Student: The target is the Nex18 symbiotically induced protein from Sphingomonadales: MPESAATAQAVEQAPAAPVSDLVTTAEAQGQFTVLTRAIEAAGMADQLKGGEYVTMFAPTDAAFAALPAGTVDELLKPENRAKLKTLLSNHLVPGYASSEFLAKQDNAVMDTLGGTKVTIDAAGGALTVSGAKVVTADVRASNGLILGIDKVLLPDAQASVGGKVPVGM

The starting nanobody is: QVQLVETGGGLVQAGGSLRLSCATSGFTLRYTWSGWYRQAPGKERELVASIFLARGTNYADSVKGRFTISRDNAKNTISLEMNSLKPDDTAVYYCNIIRLTPYGEENWGQGTQVTVSS

Modelled complex:
């Protein structure tokens, strides 16, 4: 990931490690505004501003808009805070899982922090996460990585294996 | 410094069982992608099974239902339980770990021979 564009000779600005956390980085992208509101409403902002590496499969604002009308407004209600936190945690995997790494793993399966699984498909040159297409890859944050996806990952698409019943929406 | 040591290989008759173990040192398994690969003489190395955390498992079609991958974070080990072994399972088996950091460090063990006699 070269930052070799014709930037000024400010030494500190070329190839510097990312200094902004996941939430701040997501806010700066401009396409994750519903997601960042949801993170705040779920009380997860502090959790995602530091600590260990996390990869966020981040639904775009367009992905949220594809949900049935009223769904986002309902999820943001204070009484749904725990449900919202679980939903958001289903979009998080521990570690730094770059698009390059994921593309090399045929049918990779990864546990989420919410207790569900995601399945990675890289066939045909397109990367998908449980059927959601990656539309923005490898946005780097100081404590992780953002992969923008075109669908919200819902519990029934990520149903647990081995007889456990999904808890969720 | 990461080190991977495979044990548990050997000679077994068809239909038998073996359990391979991969001892890891130099890091914890928490943020790793781990797997077992095998390579028979004259063939390409192929993925046998992979595991992420505890439940993110995947298996090659040729071993599904017969092999089980697991990991024990307290002992820093990754194991492959191999049941109903066939002569076609004869290969050198390698443990592989990829650390999920910005550096993407990949490590391999030296391998352990599994030989299945007919």
């Amino acid at each position: 990931m070269p930052e070799s564009a014709a930037t000024a000779q400010a030494v500190e600005q070329a190839p510097a490690a990312p200094v902004s956390d996941l939430v701040t980085t997501a806010e700066a992208q401009g396409q994750f505004t519903v997601l960042t509101r949801a993170i705040e409403a779920a009380g997860m902002a502090d959790q995602l501003k530091g600590g260990e590496y996390v990869t966020m499969f981040a639904p775009t604002d367009a992905a949220f808009a594809a949900l049935p009308a009223g769904t986002v407004d309902e999820l943001l209600k204070p009484e749904n805070r725990a449900k919202l936190k679980t939903l958001l945690s289903n979009h998080l995997v521990p570690g730094y899982a770059s698009s390059e790494f994921l593309a090399k793993q045929d049918n990779a399966v990864m546990d989420t922090l919410g207790g569900t699984k995601v399945t990675i498909d890289a066939a045909g040159g397109a990367l998908t996460v449980s059927g959601a297409k990656v539309v923005t890859a490898d946005v780097r944050a100081s404590n992780g990585l953002i992969l923008g996806i075109d669908k919200v990952l819902l519990p029934d698409a990520q149903a647990s294996v081995g007889g456990k019943v999904p808890v969720g929406m | 410094q990461v080190q991977l040591v495979e044990t548990g290989g050997g000679l077994v008759q068809a239909g038998g069982s073996l359990r391979l173990s991969c001892a890891t040192s130099g890091f914890t398994l928490r943020y790793t992608w781990s797997g077992w690969y095998r390579q028979a003489p004259g063939k390409e190395r192929e993925l046998v099974a992979s595991i992420f955390l505890a439940r993110g498992t995947n298996y090659a079609d040729s071993v599904k239902g017969r092999f089980t991958i697991s990991r024990d974070n307290a002992k820093n080990t990754i194991s492959l339980e191999m049941n109903s072994l066939k002569p076609d399972d004869t290969a050198v088996y390698y443990c592989n770990i990829i650390r999920l950091t910005p550096y993407g460090e990949e490590n391999w063990g030296q391998g352990t021979q599994v030989t299945v006699s007919s």

Tutor: All structures and binding effects here are computed estimates that experiments would have to confirm.

Student: Numbering sequentially along each chain, evaluate the binder mutation Thr101→Leu: better binder, worse binder, or equivalent?

Tutor: A far worse binder, by prediction. Thr101 in CDR3 rests against target Tyr53, and with leucine the nanobody has no reliable binding position. The larger side chain may not fit there. The starting design remains the template, the best design so far, on which each variant is built.

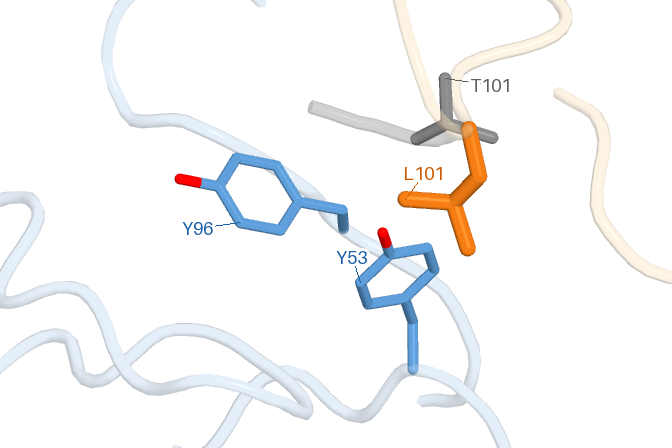
Thr101→Leu overlaid on the template's pose near target Tyr53 and Tyr96, with the old side chain gray, the new one orange and target residues blue. Here and below, any dashes link polar atoms that lie close in one sampled model; some don't hold up in repeat predictions, and the text doesn't count them.

Student: Is the variant with Phe52→Asn, Leu100→Ile and Pro102→Asn expected to keep, gain or lose binding?

Tutor: Likely to lose a great deal. Phe52 in CDR2 covers target Pro94 and Met110. In CDR3, Leu100 nestles against target Gly95, Tyr96 and Phe101, with a backbone-to-backbone hydrogen bond to Tyr96, while Pro102 meets target Tyr53 and Tyr96. The variant gives no dependable complex. Polar asparagines probably suit these nonpolar surfaces poorly, but no single mutation can be blamed.

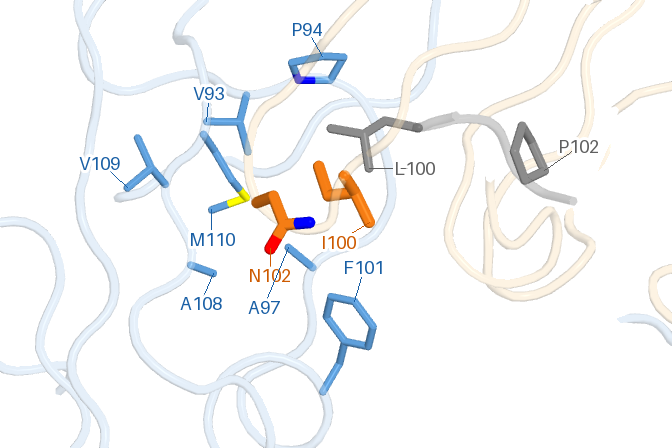
Leu100→Ile and Pro102→Asn, shown with target residues including Pro94, Phe101 and Met110.

Student: Is the variant with Tyr31→Phe, Leu100→Met and Pro102→Gln a stronger binder than the template?

Tutor: No, it is predicted to be much weaker. Tyr31 in CDR1 hydrogen-bonds to target Glu52 and leans on it and Pro94. Phenylalanine lacks the hydroxyl, while methionine and glutamine bring flexible side chains to the CDR3 contact patch. The variant's placement is uncertain, so which change matters is unclear.

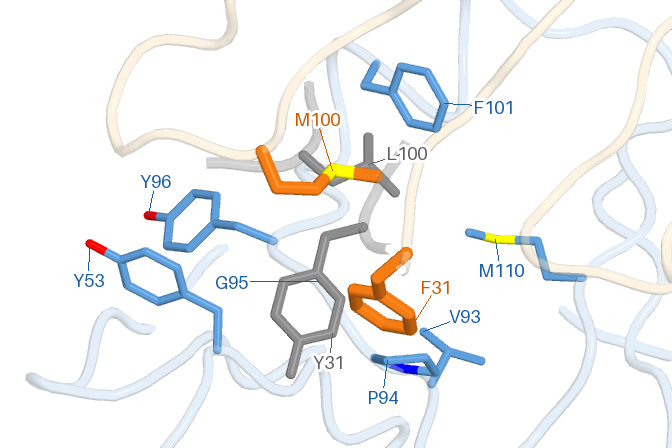
Leu100→Met and Tyr31→Phe overlaid on the template's pose, with target Tyr53, Pro94, Tyr96 and Phe101.

Student: Evaluate Tyr103→Glu: better, worse, or equivalent?

Tutor: A better binder in the predictions, and it becomes the template. Neither tyrosine nor glutamate at this CDR3 position makes a lasting contact with the target, so the contacts do not explain the gain.

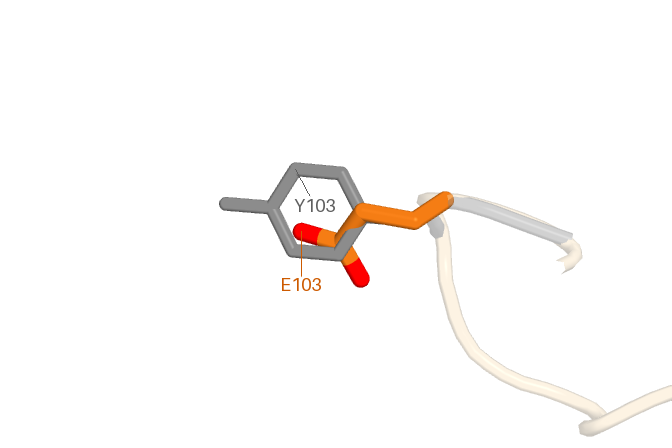
Tyr103→Glu, with no target residue near enough to be drawn.

Student: Should Arg30→Gln, Ala54→Pro and Arg55→His together keep, gain or lose binding?

Tutor: They are likely to lose much of it. Arg30 in CDR1 forms a salt bridge with target Glu52, which neutral glutamine does not replace. In CDR2, position 54 only grazes target Asp111 as either residue. His55 retains the backbone hydrogen bonds to target Asp111 and Lys117, but loses arginine's bond to the Gly115 backbone and its packing against Lys117. These losses may outweigh removing a positive charge from beside that lysine.

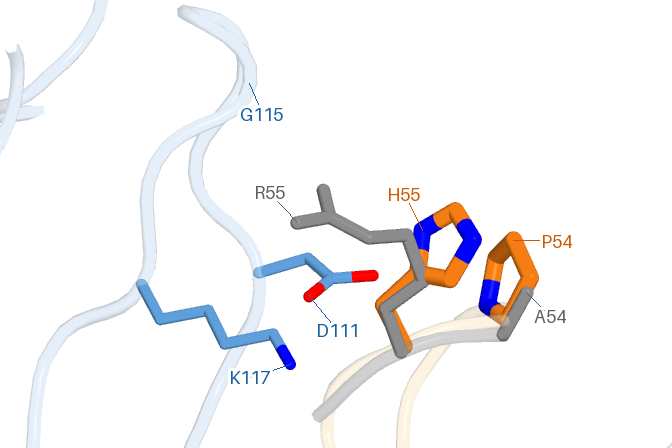
Arg55→His and Ala54→Pro, with target Asp111, Gly115 and Lys117.

Student: Is the Gly56→Asn variant stronger than the template?

Tutor: No, far weaker as modelled. Gly56 in CDR2 hydrogen-bonds through its backbone to target Asp111, and the variant finds no convincing bound arrangement. Perhaps the loop, as it sits in this template, cannot easily accommodate a side chain there.

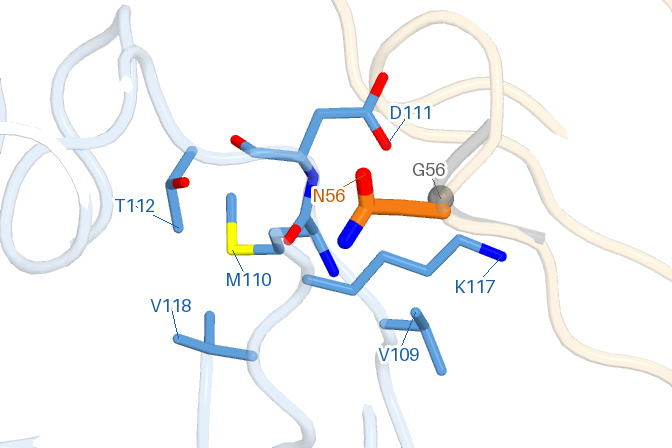
Gly56→Asn overlaid on the template's pose, with target Val109, Met110, Asp111 and Lys117.

Student: How does the combination of Ala54→Val, Leu100→Asp and Pro102→Arg rate: better, worse, or equivalent?

Tutor: Its predicted binding is far worse. Ala54 has little contact to lose, but the other mutations put charges where Leu100 and Pro102 lie against the target's aromatic rings. Burying charge is usually costly, which is a plausible cause, though there is no trustworthy complex to inspect.

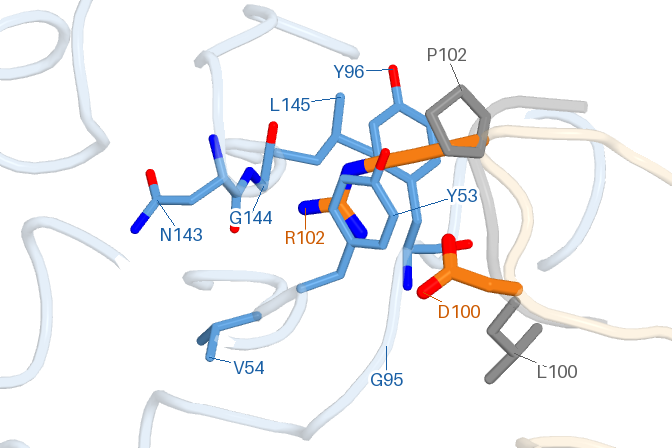
Pro102→Arg and Leu100→Asp overlaid on the template's pose, with target Tyr53, Gly95 and Tyr96.

Student: Would Tyr31→Leu, Leu53→Lys and Leu100→Ile be expected to keep, gain or lose binding?

Tutor: A large loss is likely, and the nanobody cannot be placed with confidence. Leu53 in CDR2 ordinarily touches target Pro94 and Asp111. The variant makes that position charged, removes Tyr31's ring and hydroxyl, and moves the branch of residue 100 closer to the backbone. Their effects cannot be separated.

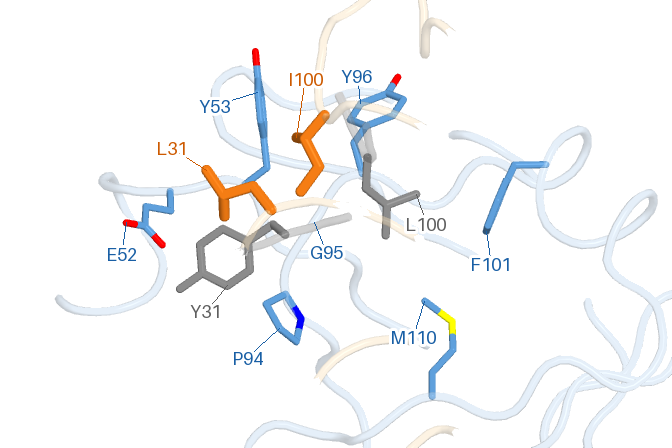
Leu100→Ile and Tyr31→Leu overlaid on the template's pose, with target Glu52, Pro94, Tyr96 and Phe101.

Student: Does Ile98→Trp give a stronger binder than the template?

Tutor: No, a weaker one is predicted. Ile98 in CDR3 contacts Phe101 on a target helix, and tryptophan keeps that contact while also reaching target Lys104. The contacts do not account for the decline, but they show that touching more of the target is not automatically a benefit.

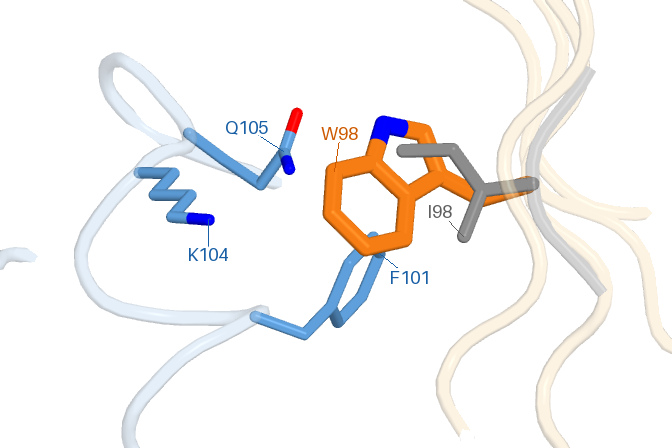
Ile98→Trp, with target Phe101, Lys104 and Gln105.

Student: Evaluate Gly56→Arg: better, worse, or equivalent?

Tutor: Far worse in computed binding. Arginine could in principle pair with target Asp111, the partner of glycine's backbone, yet no well-defined complex emerges. As with asparagine, adding a side chain to this otherwise unchanged loop seems disruptive.

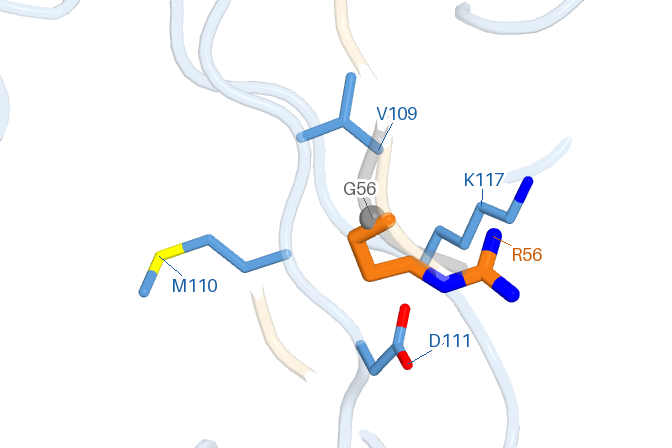
Gly56→Arg overlaid on the template's pose, with target Val109, Met110, Asp111 and Lys117.

Student: With Leu53→Phe, Ile98→Val and Glu103→Tyr, is binding expected to hold, rise or fall?

Tutor: It is likely to fall sharply. Phe53 keeps target Pro94 and Asp111 and adds Leu113, Val98 still meets target Phe101, and binder Asn58 gains contact with target Ala108. However, binder Trp33 loses its hydrogen bond to target Gln105, and the favorable mutation at 103 is undone. Either could contribute.

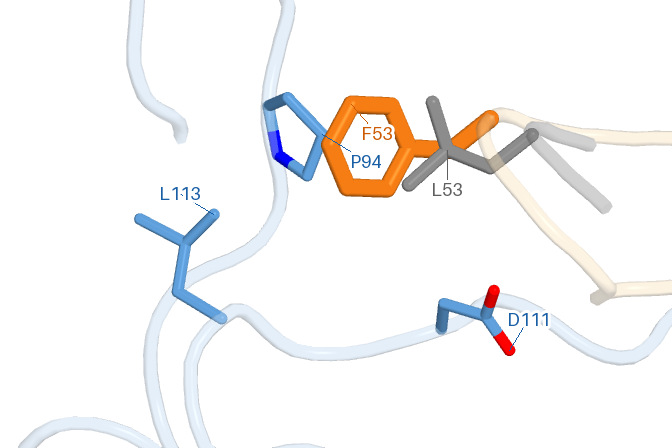
Leu53→Phe, with target Pro94, Asp111 and Leu113.

Student: Is the Tyr31→Thr variant a stronger binder than the template?

Tutor: No, it is predicted to be about equivalent, so the template keeps tyrosine. Threonine only brushes target Glu52, giving up the hydrogen bond and the Pro94 contact, while binder Arg55 gains packing against target Asp111. Tyr31 therefore looks replaceable here, which suggests that the earlier variants altering it may suffer mainly from their other mutations.

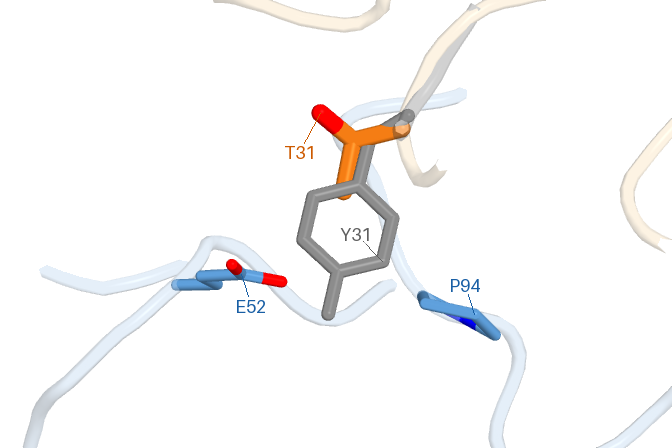
Tyr31→Thr, with target Glu52 and Pro94.

Student: Evaluate Thr101→Val: better, worse, or equivalent?

Tutor: A far worse binder is expected, with no settled position on the target. Valine is nearly threonine's size and might seem able to preserve the contact with target Tyr53. Since both valine and leucine fare badly, bulk alone is an inadequate explanation. Threonine's hydroxyl probably matters, perhaps for loop shape, although it shows no hydrogen bond to the target.

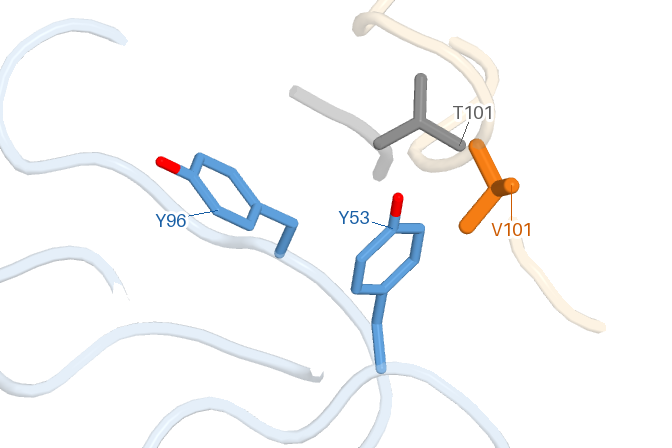
Thr101→Val overlaid on the template's pose, with target Tyr53 and Tyr96.

Student: Is the variant with Tyr31→His, Phe52→Leu and Arg55→Pro likely to keep, gain or lose binding?

Tutor: Likely to lose heavily, and its bound geometry is unresolved. Leucine removes the ring that lies against target Val93, Pro94 and Met110 in this template. Proline restricts the backbone and lacks an amide hydrogen, which could upset Arg55's backbone bonds to target Asp111 and Lys117. Position 31 tolerates threonine, so the CDR2 mutations are the likelier causes, though histidine is untested alone.

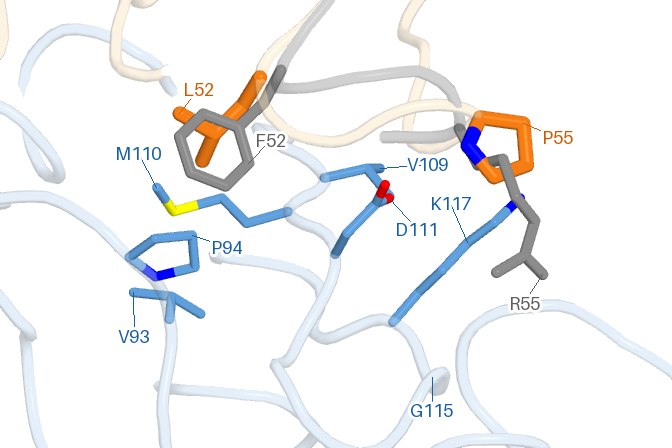
Phe52→Leu and Arg55→Pro overlaid on the template's pose, with target Pro94, Met110, Asp111 and Lys117.

Student: Do Leu53→Glu, Gly56→Asn and Ile98→Trp together make a stronger binder than the template?

Tutor: Yes, stronger by prediction, and all three are carried forward. Glu53 gives up leucine's contacts with target Pro94 and Asp111. Where glycine bonds only to target Asp111, Asn56 hydrogen-bonds to the backbone of Val109 and Asp111 and fits against Met110 and Asp111. Trp98 spans target Glu100, Phe101 and Lys104.

Elsewhere, binder Asn58 gains a hydrogen bond to the target's Val109 backbone. Binder Tyr31 shifts its packing from target Glu52 to Tyr53 and bonds to that backbone too, while binder Arg55 loses its bonds to target Asp111 and Gly115.

Asn56 and Trp98 are each harmful alone, so their effects depend on context. Releasing Leu53's contacts may let CDR2 resettle and make room for asparagine, but no variant isolates that mutation.

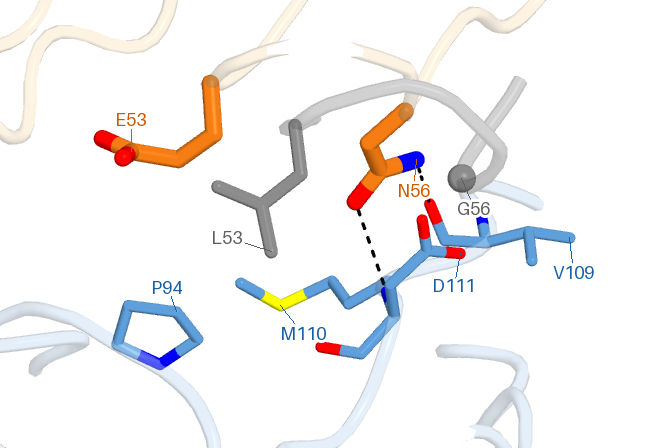
Gly56→Asn and Leu53→Glu, with target Pro94, Val109, Met110 and Asp111.

Student: Which design is best overall?

Tutor: The one carrying Leu53→Glu, Gly56→Asn, Ile98→Trp and Tyr103→Glu. It is predicted to bind far better than the start, with a confidently modelled interface. Its sequence is: QVQLVETGGGLVQAGGSLRLSCATSGFTLRYTWSGWYRQAPGKERELVASIFEARNTNYADSVKGRFTISRDNAKNTISLEMNSLKPDDTAVYYCNIWRLTPEGEENWGQGTQVTVSS

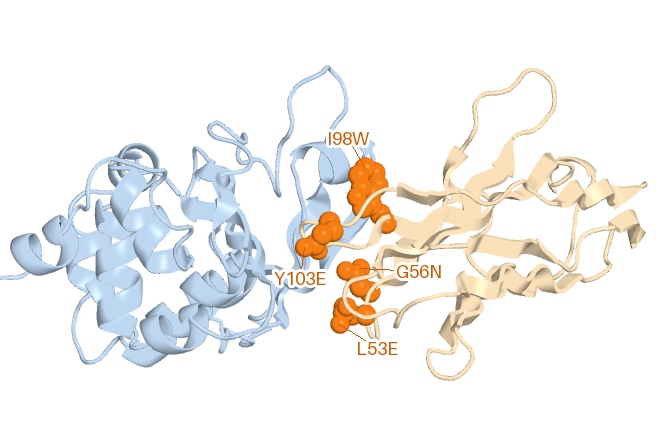
The whole final complex, with the target pale blue, the binder pale orange and side chains that differ from the start as orange spheres.

Student: What does this target want from a binder?

Tutor: The predictions favor a largely nonpolar center: binder Leu100 against target Gly95 to Ala97 and Phe101, Pro102 against target Tyr53 and Tyr96, and a small, hydroxyl-bearing Thr101 between them. Aromatic side chains extend it, with binder Phe52 on target Pro94 and binder Trp33 across target Phe101, Gln105, Ala108 and Met110.

Around that center, they favor polar partners. Binder Arg30 and Glu106 form salt bridges with target Glu52 and Lys104, respectively, and binder Asn56 and Asn58 hydrogen-bond to the target strand around Val109. In the binder, Asn56 and Trp98 are favored only as a set with Glu53, glutamate is preferred to tyrosine at 103, and position 31 has some latitude.

They argue against leucine or valine at binder position 101, replacing Gly56 on its own, and combinations that disturb Arg30, Phe52, Arg55, Leu100 or Pro102, although none of those five is tested singly.